# Side-chain substitutions in a minibinder against a putative anti-sigma factor

The target was a putative anti-sigma regulatory factor, a serine/threonine protein kinase from Desulfonatronovibrionaceae.

Target sequence: MLQLILKDTVTPCRARMIARGVKAFLDTFVTSDVLFDIELVLTESCNNAALHAYQGLPGELEIKLDIVENEQVGLQVRDWGREFQCPWTLPDNNQESGRGIYIMRQVMHTFDYSRVEDSNVFSFTKKVEPEQWKECI

Starting minibinder: MIRRAFARIVDELLPLLEAEAGADYSVALPASRSVSETEDDIEHRLTLAATFREDGNPEEPPMYVEATRFS

Predicted starting complex, target first:
Amino acid sequence: MLQLILKDTVTPCRARMIARGVKAFLDTFVTSDVLFDIELVLTESCNNAALHAYQGLPGELEIKLDIVENEQVGLQVRDWGREFQCPWTLPDNNQESGRGIYIMRQVMHTFDYSRVEDSNVFSFTKKVEPEQWKECI
Amino acid sequence: MIRRAFARIVDELLPLLEAEAGADYSVALPASRSVSETEDDIEHRLTLAATFREDGNPEEPPMYVEATRFS
Repeated sequence: MLQLILKDTVTPCRARMIARGVKAFLDTFVTSDVLFDIELVLTESCNNAALHAYQGLPGELEIKLDIVENEQVGLQVRDWGREFQCPWTLPDNNQESGRGIYIMRQVMHTFDYSRVEDSNVFSFTKKVEPEQWKECI
Repeated sequence: MIRRAFARIVDELLPLLEAEAGADYSVALPASRSVSETEDDIEHRLTLAATFREDGNPEEPPMYVEATRFS
């Protein structure tokens, strides 16, 4: 198993750049279709932290990426901002926060949100098929 | 392979961190970086700690990146 942990104080611009960095790390291990889905989830999760939790002000962000070779990729995005209002049943009014959650649930096998010790914790998993792993070079 | 993956995230992040000083700041960016390997149930561990300070003294926690391979 491999794990990447990234901790930083982020603004919206910096959060997007961090997501590109995490994508670059993951690119070594998985094919582009998995990578695209993880990037979407990273981007939406980082935007939620920067825009909703911190309301555009600088704030702490923690990203954990778990790579279980030949099985799955796990992602956790944690912030210490305002509690996220996670609608488990969305009204059909194309609200932006609801749209982001909808997208993340469409591309990932699991999605979980919890409020833990004054932090928001978003957890995701994606099963990765044998042909979606890159060879070790 | 973890070393190659870690080099990729470092390469993405260092130029962005160096540019963060902006045109309006005269900031000396003494980035401290450490790369270390292996402990007990850990085969490899690589770390980056980047610090940013105006006069060479750290004023806030840096960006921290850690990549670990477990046995």

The 71-residue binder laid its first helix along a target helix, with binder Ala5 and Ile9 against target Phe25. Binder Arg8 and Glu20 formed salt bridges with target Asp27 and Arg14, respectively. Alongside, the binder's third strand paired with the target's N-terminal strand through backbone hydrogen bonds.

All structures and outcomes here are computed predictions, untested by experiment.

## Tryptophan in place of Met1

The binder's Met1, in a loop, rested against target Thr28, Phe29 and Cys136. Should tryptophan be adopted, the target would be held more weakly, the prediction said. Tryptophan hydrogen-bonded to the backbone of target Cys136 and Ile137 but lost Phe29, suggesting that bulk fitted poorly here.

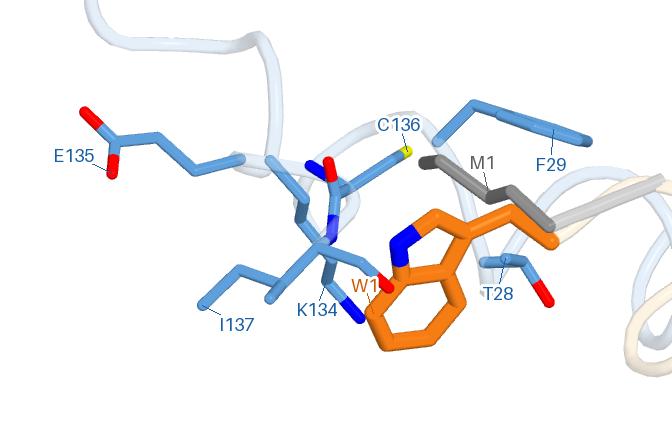
Tryptophan (orange) in place of binder Met1 (gray), with target residues including Thr28, Phe29, Cys136 and Ile137 in blue. Throughout, dashed lines are the polar contacts of just the one model drawn; the description keeps to bonds found in a majority of the models.

## Threonine in place of Phe70

Binder Phe70, on the third strand, lay against target Met1 and shared a backbone hydrogen bond with it. Bottom line on threonine: far poorer predicted binding. The mutant could not be placed reliably on the target, so it is only an inference that this strand end needed a larger side chain.

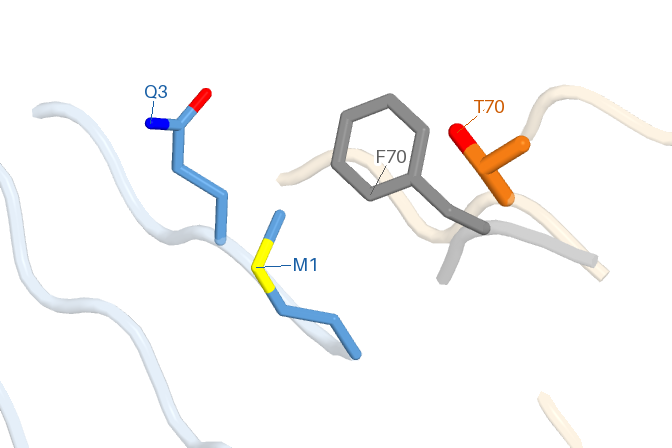
Threonine in place of binder Phe70, with target Met1 and Gln3.

## Serine in place of Met1

This substitution shortened the binder side chain touching target Thr28, Phe29 and Cys136. One would expect the serine mutant to bind more tightly than the starting design, and it became the current lead. Serine traded those contacts for a backbone hydrogen bond to target Glu135. Binder Leu17 and Glu20 reached target Met17, although Glu20 lost its salt bridge. Taken with tryptophan, this suggested that the terminus preferred a small, polar residue.

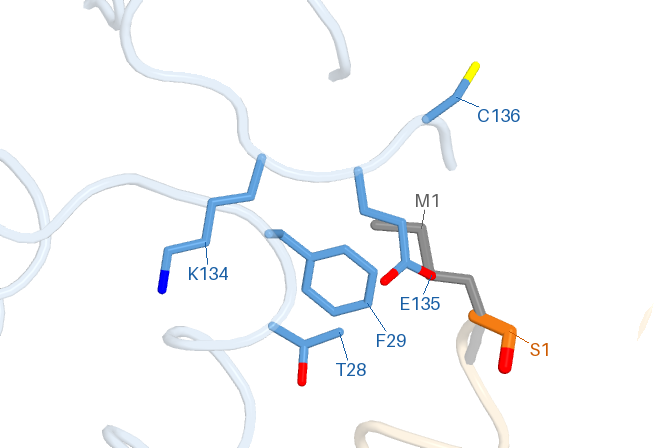
Serine in place of binder Met1, with target Thr28, Phe29, Glu135 and Cys136.

## Proline in place of Asp24

Asp24 sat in a binder loop, without lasting target contact. With proline adopted, the target was predicted to be held more tightly, and the substitution was carried forward. Proline made no lasting contact either, but binder Glu12 and Leu16 met target Arg20, and binder Glu20 regained its bridge to target Arg14. A stiffer loop may have helped position the helix.

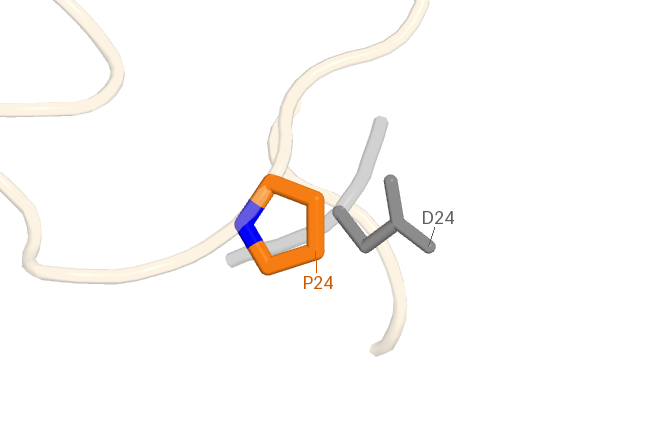
Proline in place of binder Asp24, with no target residue near enough to draw.

## Tryptophan in place of Phe70

Here a larger ring replaced the binder's phenyl group beside target Met1. The bottom line was essentially unchanged predicted binding, so phenylalanine stayed. Tryptophan preserved the Met1 contacts and also touched target Gln3, but the smaller ring apparently sufficed.

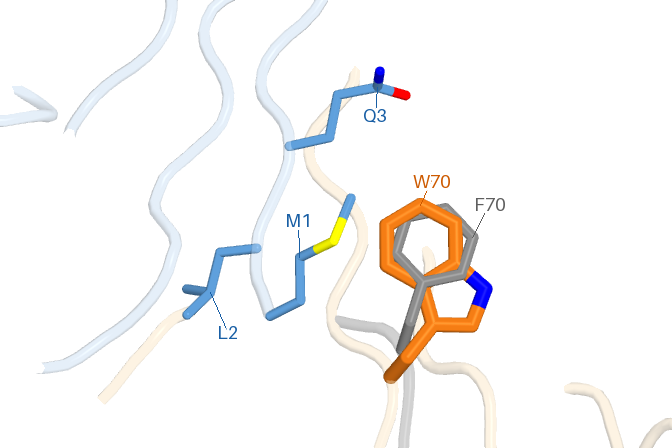
Tryptophan in place of binder Phe70, with target Met1, Leu2 and Gln3.

## Glutamate in place of Pro30

Pro30, in the binder's first strand, had no consistent target partner. The glutamate mutant was expected to bind more tightly than the current lead, and replaced it. The contacts were unchanged and offered no explanation. Proline lacks a backbone amide hydrogen and often disrupts sheets, so removing it may have steadied the fold.

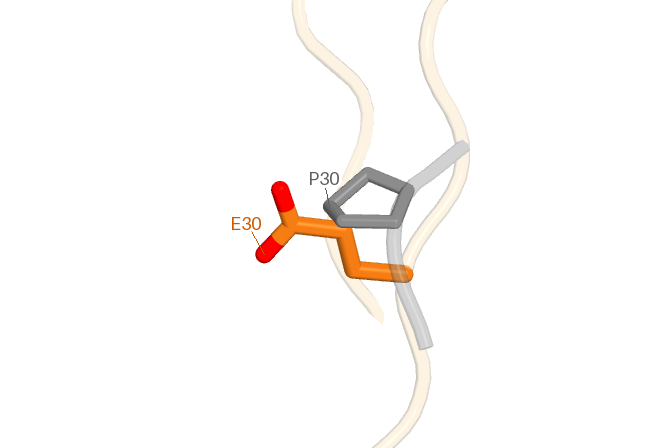
Glutamate in place of binder Pro30, with no target residue close enough to show.

## Leucine in place of Ile9

Ile9, on the binder helix, nestled among target Leu4, Gly21 and Phe25. Should leucine be adopted, the modelled grip would be about equally tight, so isoleucine remained. Leucine kept the same partners, and binder Ile2 and Phe6 gained contact with target Phe25. Either isomer seemed to suit this hydrophobic patch.

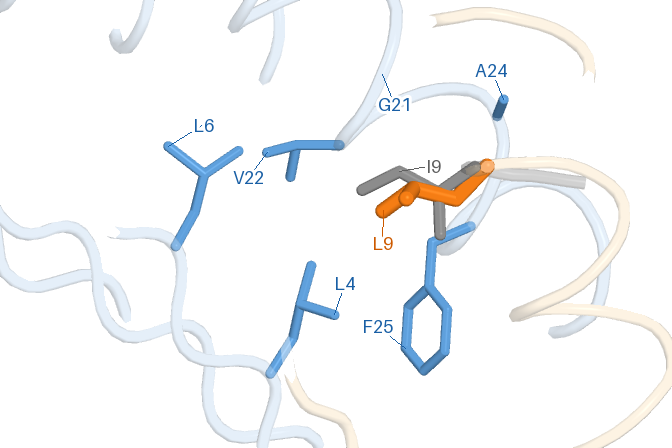
Leucine in place of binder Ile9, with target residues including Leu4, Gly21 and Phe25.

## Tryptophan in place of Ala5

The binder helix tucked Ala5 against target Phe25, Thr28 and Phe29. Bottom line on tryptophan: much poorer computed binding. The ring touched target Leu2 and Phe29, while binder Ile9 came away from target Leu4 and Gly21. A space suited to a methyl group probably could not take an indole without unseating the helix.

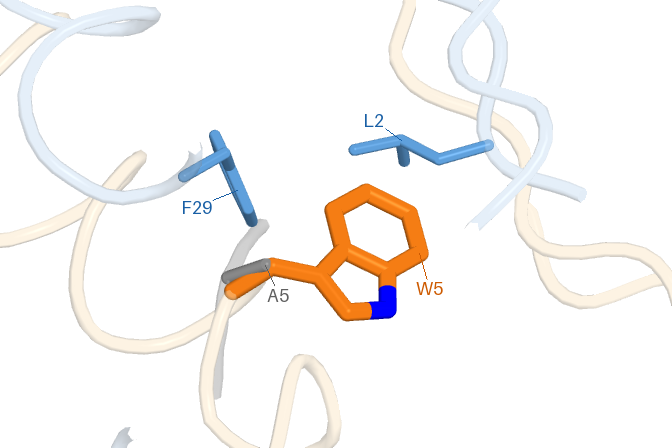
Tryptophan in place of binder Ala5, with target Leu2 and Phe29 and the old binder overlaid on the new pose.

## Lysine in place of Leu17

Leu17 of the binder helix leaned on target Met17. One would expect the lysine mutant to bind about as tightly as the current lead, which was retained. Lysine kept that contact and formed a salt bridge with target Asp8, but the nearby positive charge of target Arg14 may have offset any benefit.

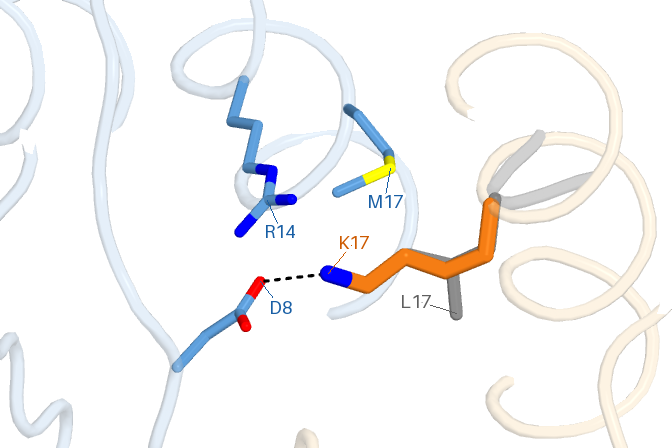
Lysine in place of binder Leu17, with target Asp8, Arg14 and Met17.

## Glutamate in place of Arg69

Arg69, on the binder's third strand, only grazed target Met1. With the charge reversed, the target was predicted to be held about as tightly, and arginine stayed. Glutamate settled against target Leu2, but charge appeared to matter little here.

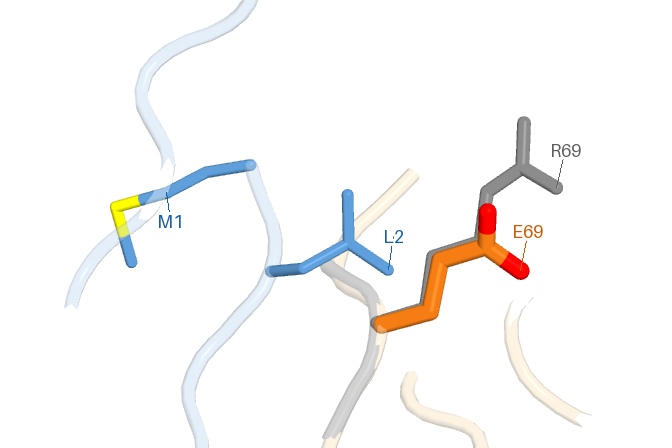
Glutamate in place of binder Arg69, with target Met1 and Leu2.

## Leucine in place of Arg69

This mutant put a hydrophobic side chain where the binder's arginine had brushed target Met1. Bottom line: modelled binding was largely unaffected, and leucine was set aside. It merely skimmed target Met1, Leu2 and Ile137, probably burying too little surface to count.

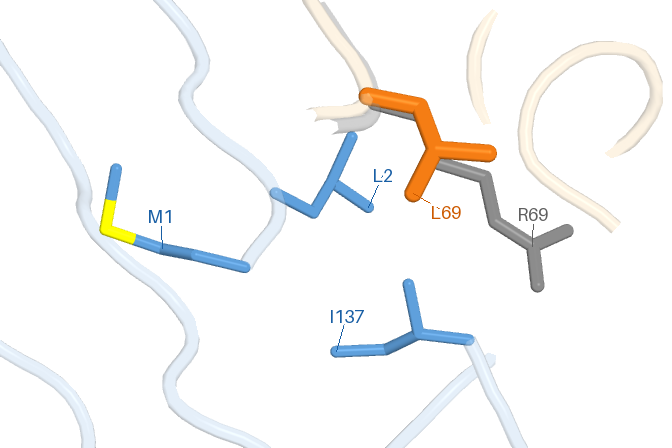
Leucine in place of binder Arg69, with target Met1, Leu2 and Ile137.

## Glutamine in place of Tyr64

Binder Tyr64, on the third strand, lay against target Lys7 and paired with its backbone. The glutamine mutant was expected to bind much like the current lead and was not kept. Only the backbone hydrogen bond survived, suggesting that the ring was dispensable.

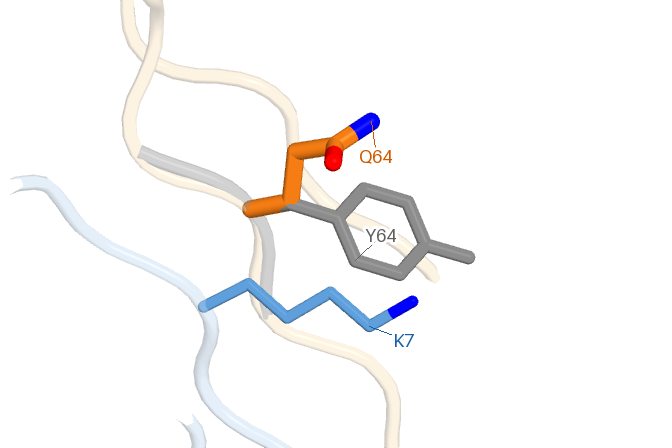
Glutamine in place of binder Tyr64, with target Lys7.

## Valine in place of Leu17

Valine shortened the binder side chain resting on target Met17. Should it be adopted, the predicted hold would be about the same, so leucine remained. Valine still reached that methionine, as lysine had, so the contact seemed easy to satisfy.

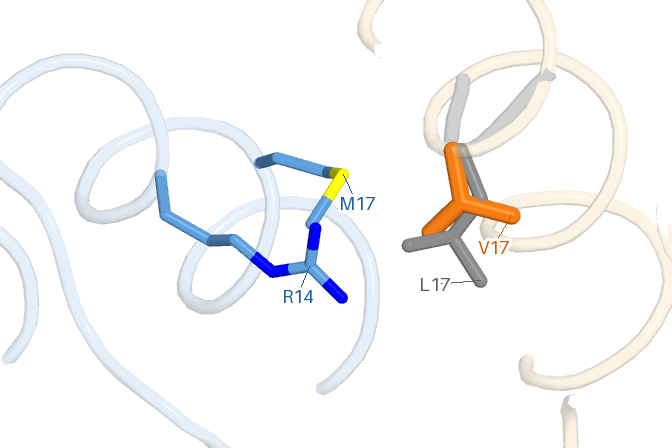
Valine in place of binder Leu17, with target Arg14 and Met17.

## Aspartate in place of Glu20

Glu20, on the binder helix, touched target Met17 and Arg14, forming a salt bridge with the latter. Bottom line on aspartate: little change in computed binding, and glutamate stayed. The shorter acid kept the bridge and the Met17 contact, so length was apparently not critical.

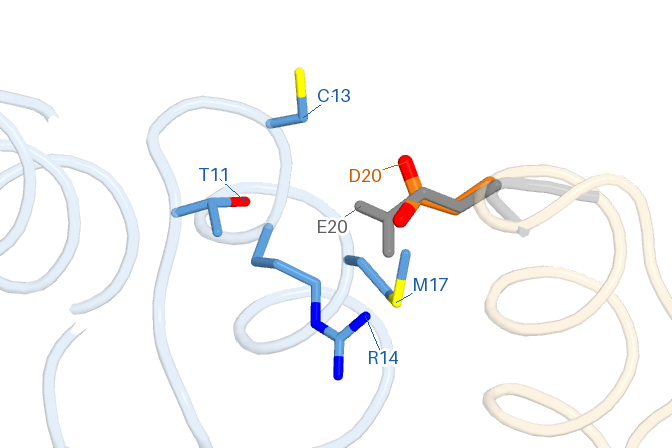
Aspartate in place of binder Glu20, with target residues including Arg14 and Met17.

## Tyrosine in place of Phe70

Tyrosine added a hydroxyl to the binder ring beside target Met1. One would expect this mutant to bind about as tightly as the current lead, which stood. Both the packing and the backbone hydrogen bond persisted. With tryptophan also tolerated and threonine costly, an aromatic ring looked like the useful feature.

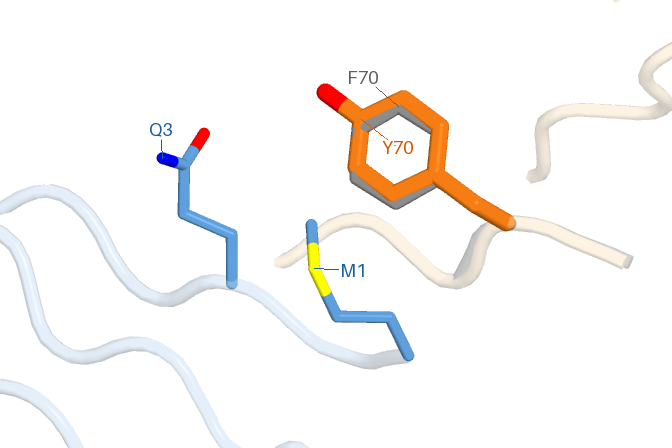
Tyrosine in place of binder Phe70, with target Met1 and Gln3.

## Phenylalanine in place of Glu20

This substitution put a ring where the binder's acid had met target Arg14 and Met17. With it, the target was predicted to be held more weakly. Phenylalanine lay against target Met17, Ile18 and Gly21, and the binder shifted, pulling its Ala5 off target Phe25 and Thr28. Trading a salt bridge for hydrophobic contacts may have drawn the helix out of register.

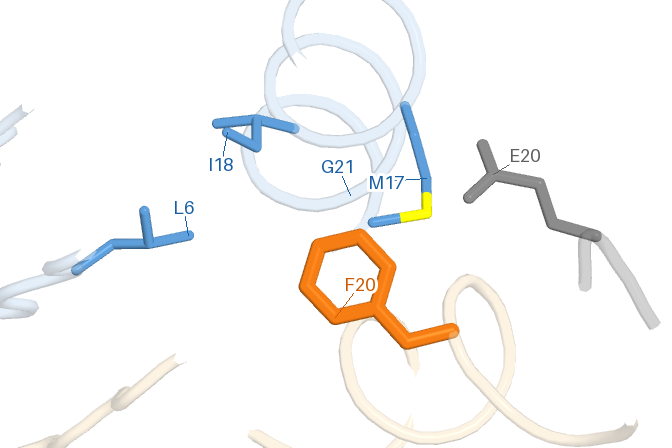
Phenylalanine in place of binder Glu20, with target Leu6, Met17, Ile18 and Gly21 and the old binder overlaid on the new pose.

## Alanine in place of Glu60

Glu60 occupied a binder loop and had no regular target partner. The bottom line on alanine was similar predicted binding, and it was not carried forward. Alanine found no partner either, and although binder Pro61 now touched target Thr9, the position seemed peripheral.

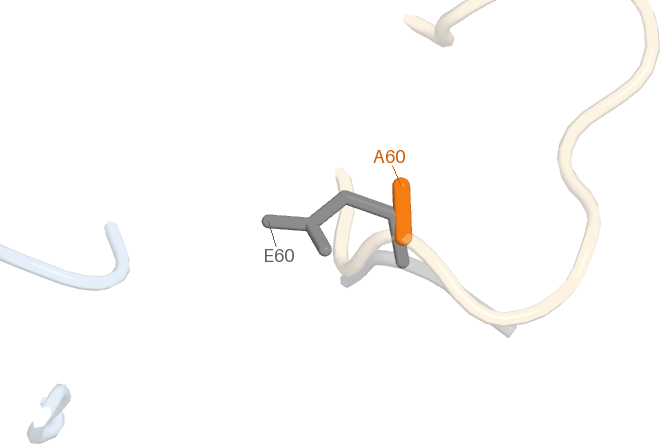
Alanine in place of binder Glu60, with no target residue within drawing range.

## Aspartate in place of Arg8

Arg8, on the binder helix, bridged to target Asp27, touched target Ala24 and hydrogen-bonded to that alanine's backbone. The aspartate mutant was expected to bind about as tightly as the current lead, so arginine stayed. Only the packing against Ala24 remained, implying that the polar contacts added little, perhaps because water competed for them.

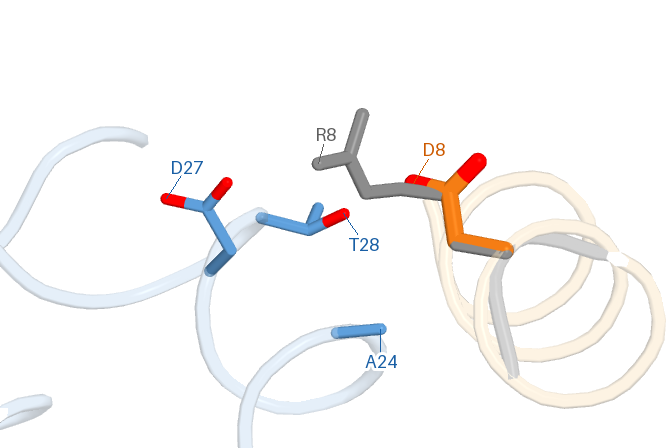
Aspartate in place of binder Arg8, with target Ala24, Asp27 and Thr28.

## Arginine in place of Glu30

Glu30, on the binder's first strand, made no persistent target contact. Should arginine be adopted, the modelled hold would be about equally tight, and glutamate was kept. Arginine also stayed off the interface. Since opposite charges fared alike, the earlier gain probably came from removing proline.

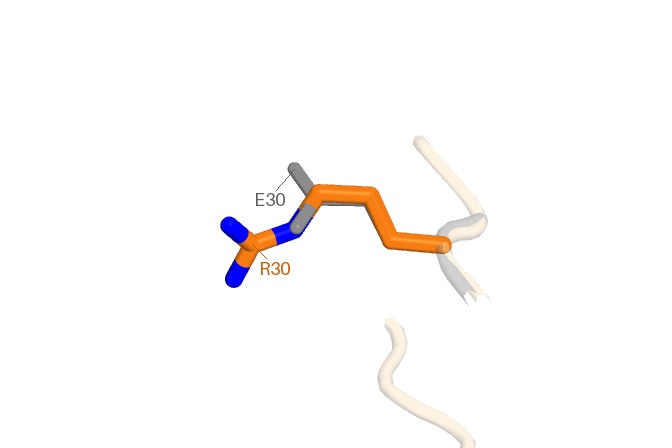
Arginine in place of binder Glu30, with no target residue near enough to show.

## What this target wants from a binder

The best design carried serine in place of Met1, proline in place of Asp24 and glutamate in place of Pro30. Its predicted binding ranked far above the start's, and its interface was modelled with confidence.

Final sequence: SIRRAFARIVDELLPLLEAEAGAPYSVALEASRSVSETEDDIEHRLTLAATFREDGNPEEPPMYVEATRFS

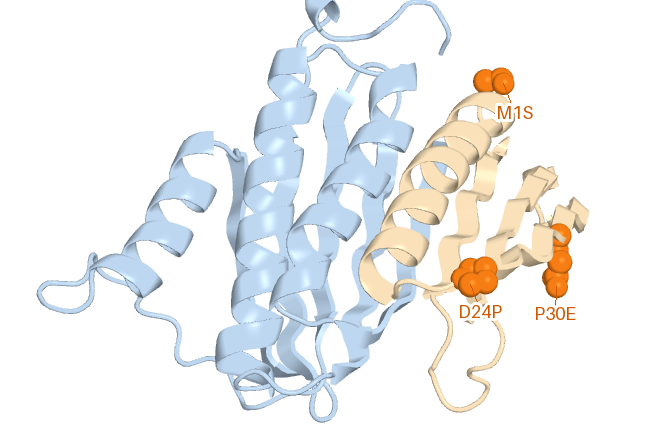
The final complex, with the target pale blue, the binder pale orange and side chains that differ from the start as orange spheres.

The predictions favor a binder that pairs with the target's N-terminal strand through the backbone of binder positions 64, 66, 68 and 70, with an aromatic residue at 70 against target Met1. On the binder helix, they favor a small residue at 5 and an aliphatic one at 9, both against target Phe25, and an acid at 20 facing target Arg14.

Beyond that core, they favor a small, polar residue at binder position 1, proline in the loop at 24, and either tested charge over proline in the strand at 30. Binder positions 8, 17, 60, 64 and 69 tolerated the side chains tried. The predictions argue against bulk at 1 and phenylalanine at 20, and most strongly against crowding position 5 or losing the ring at 70.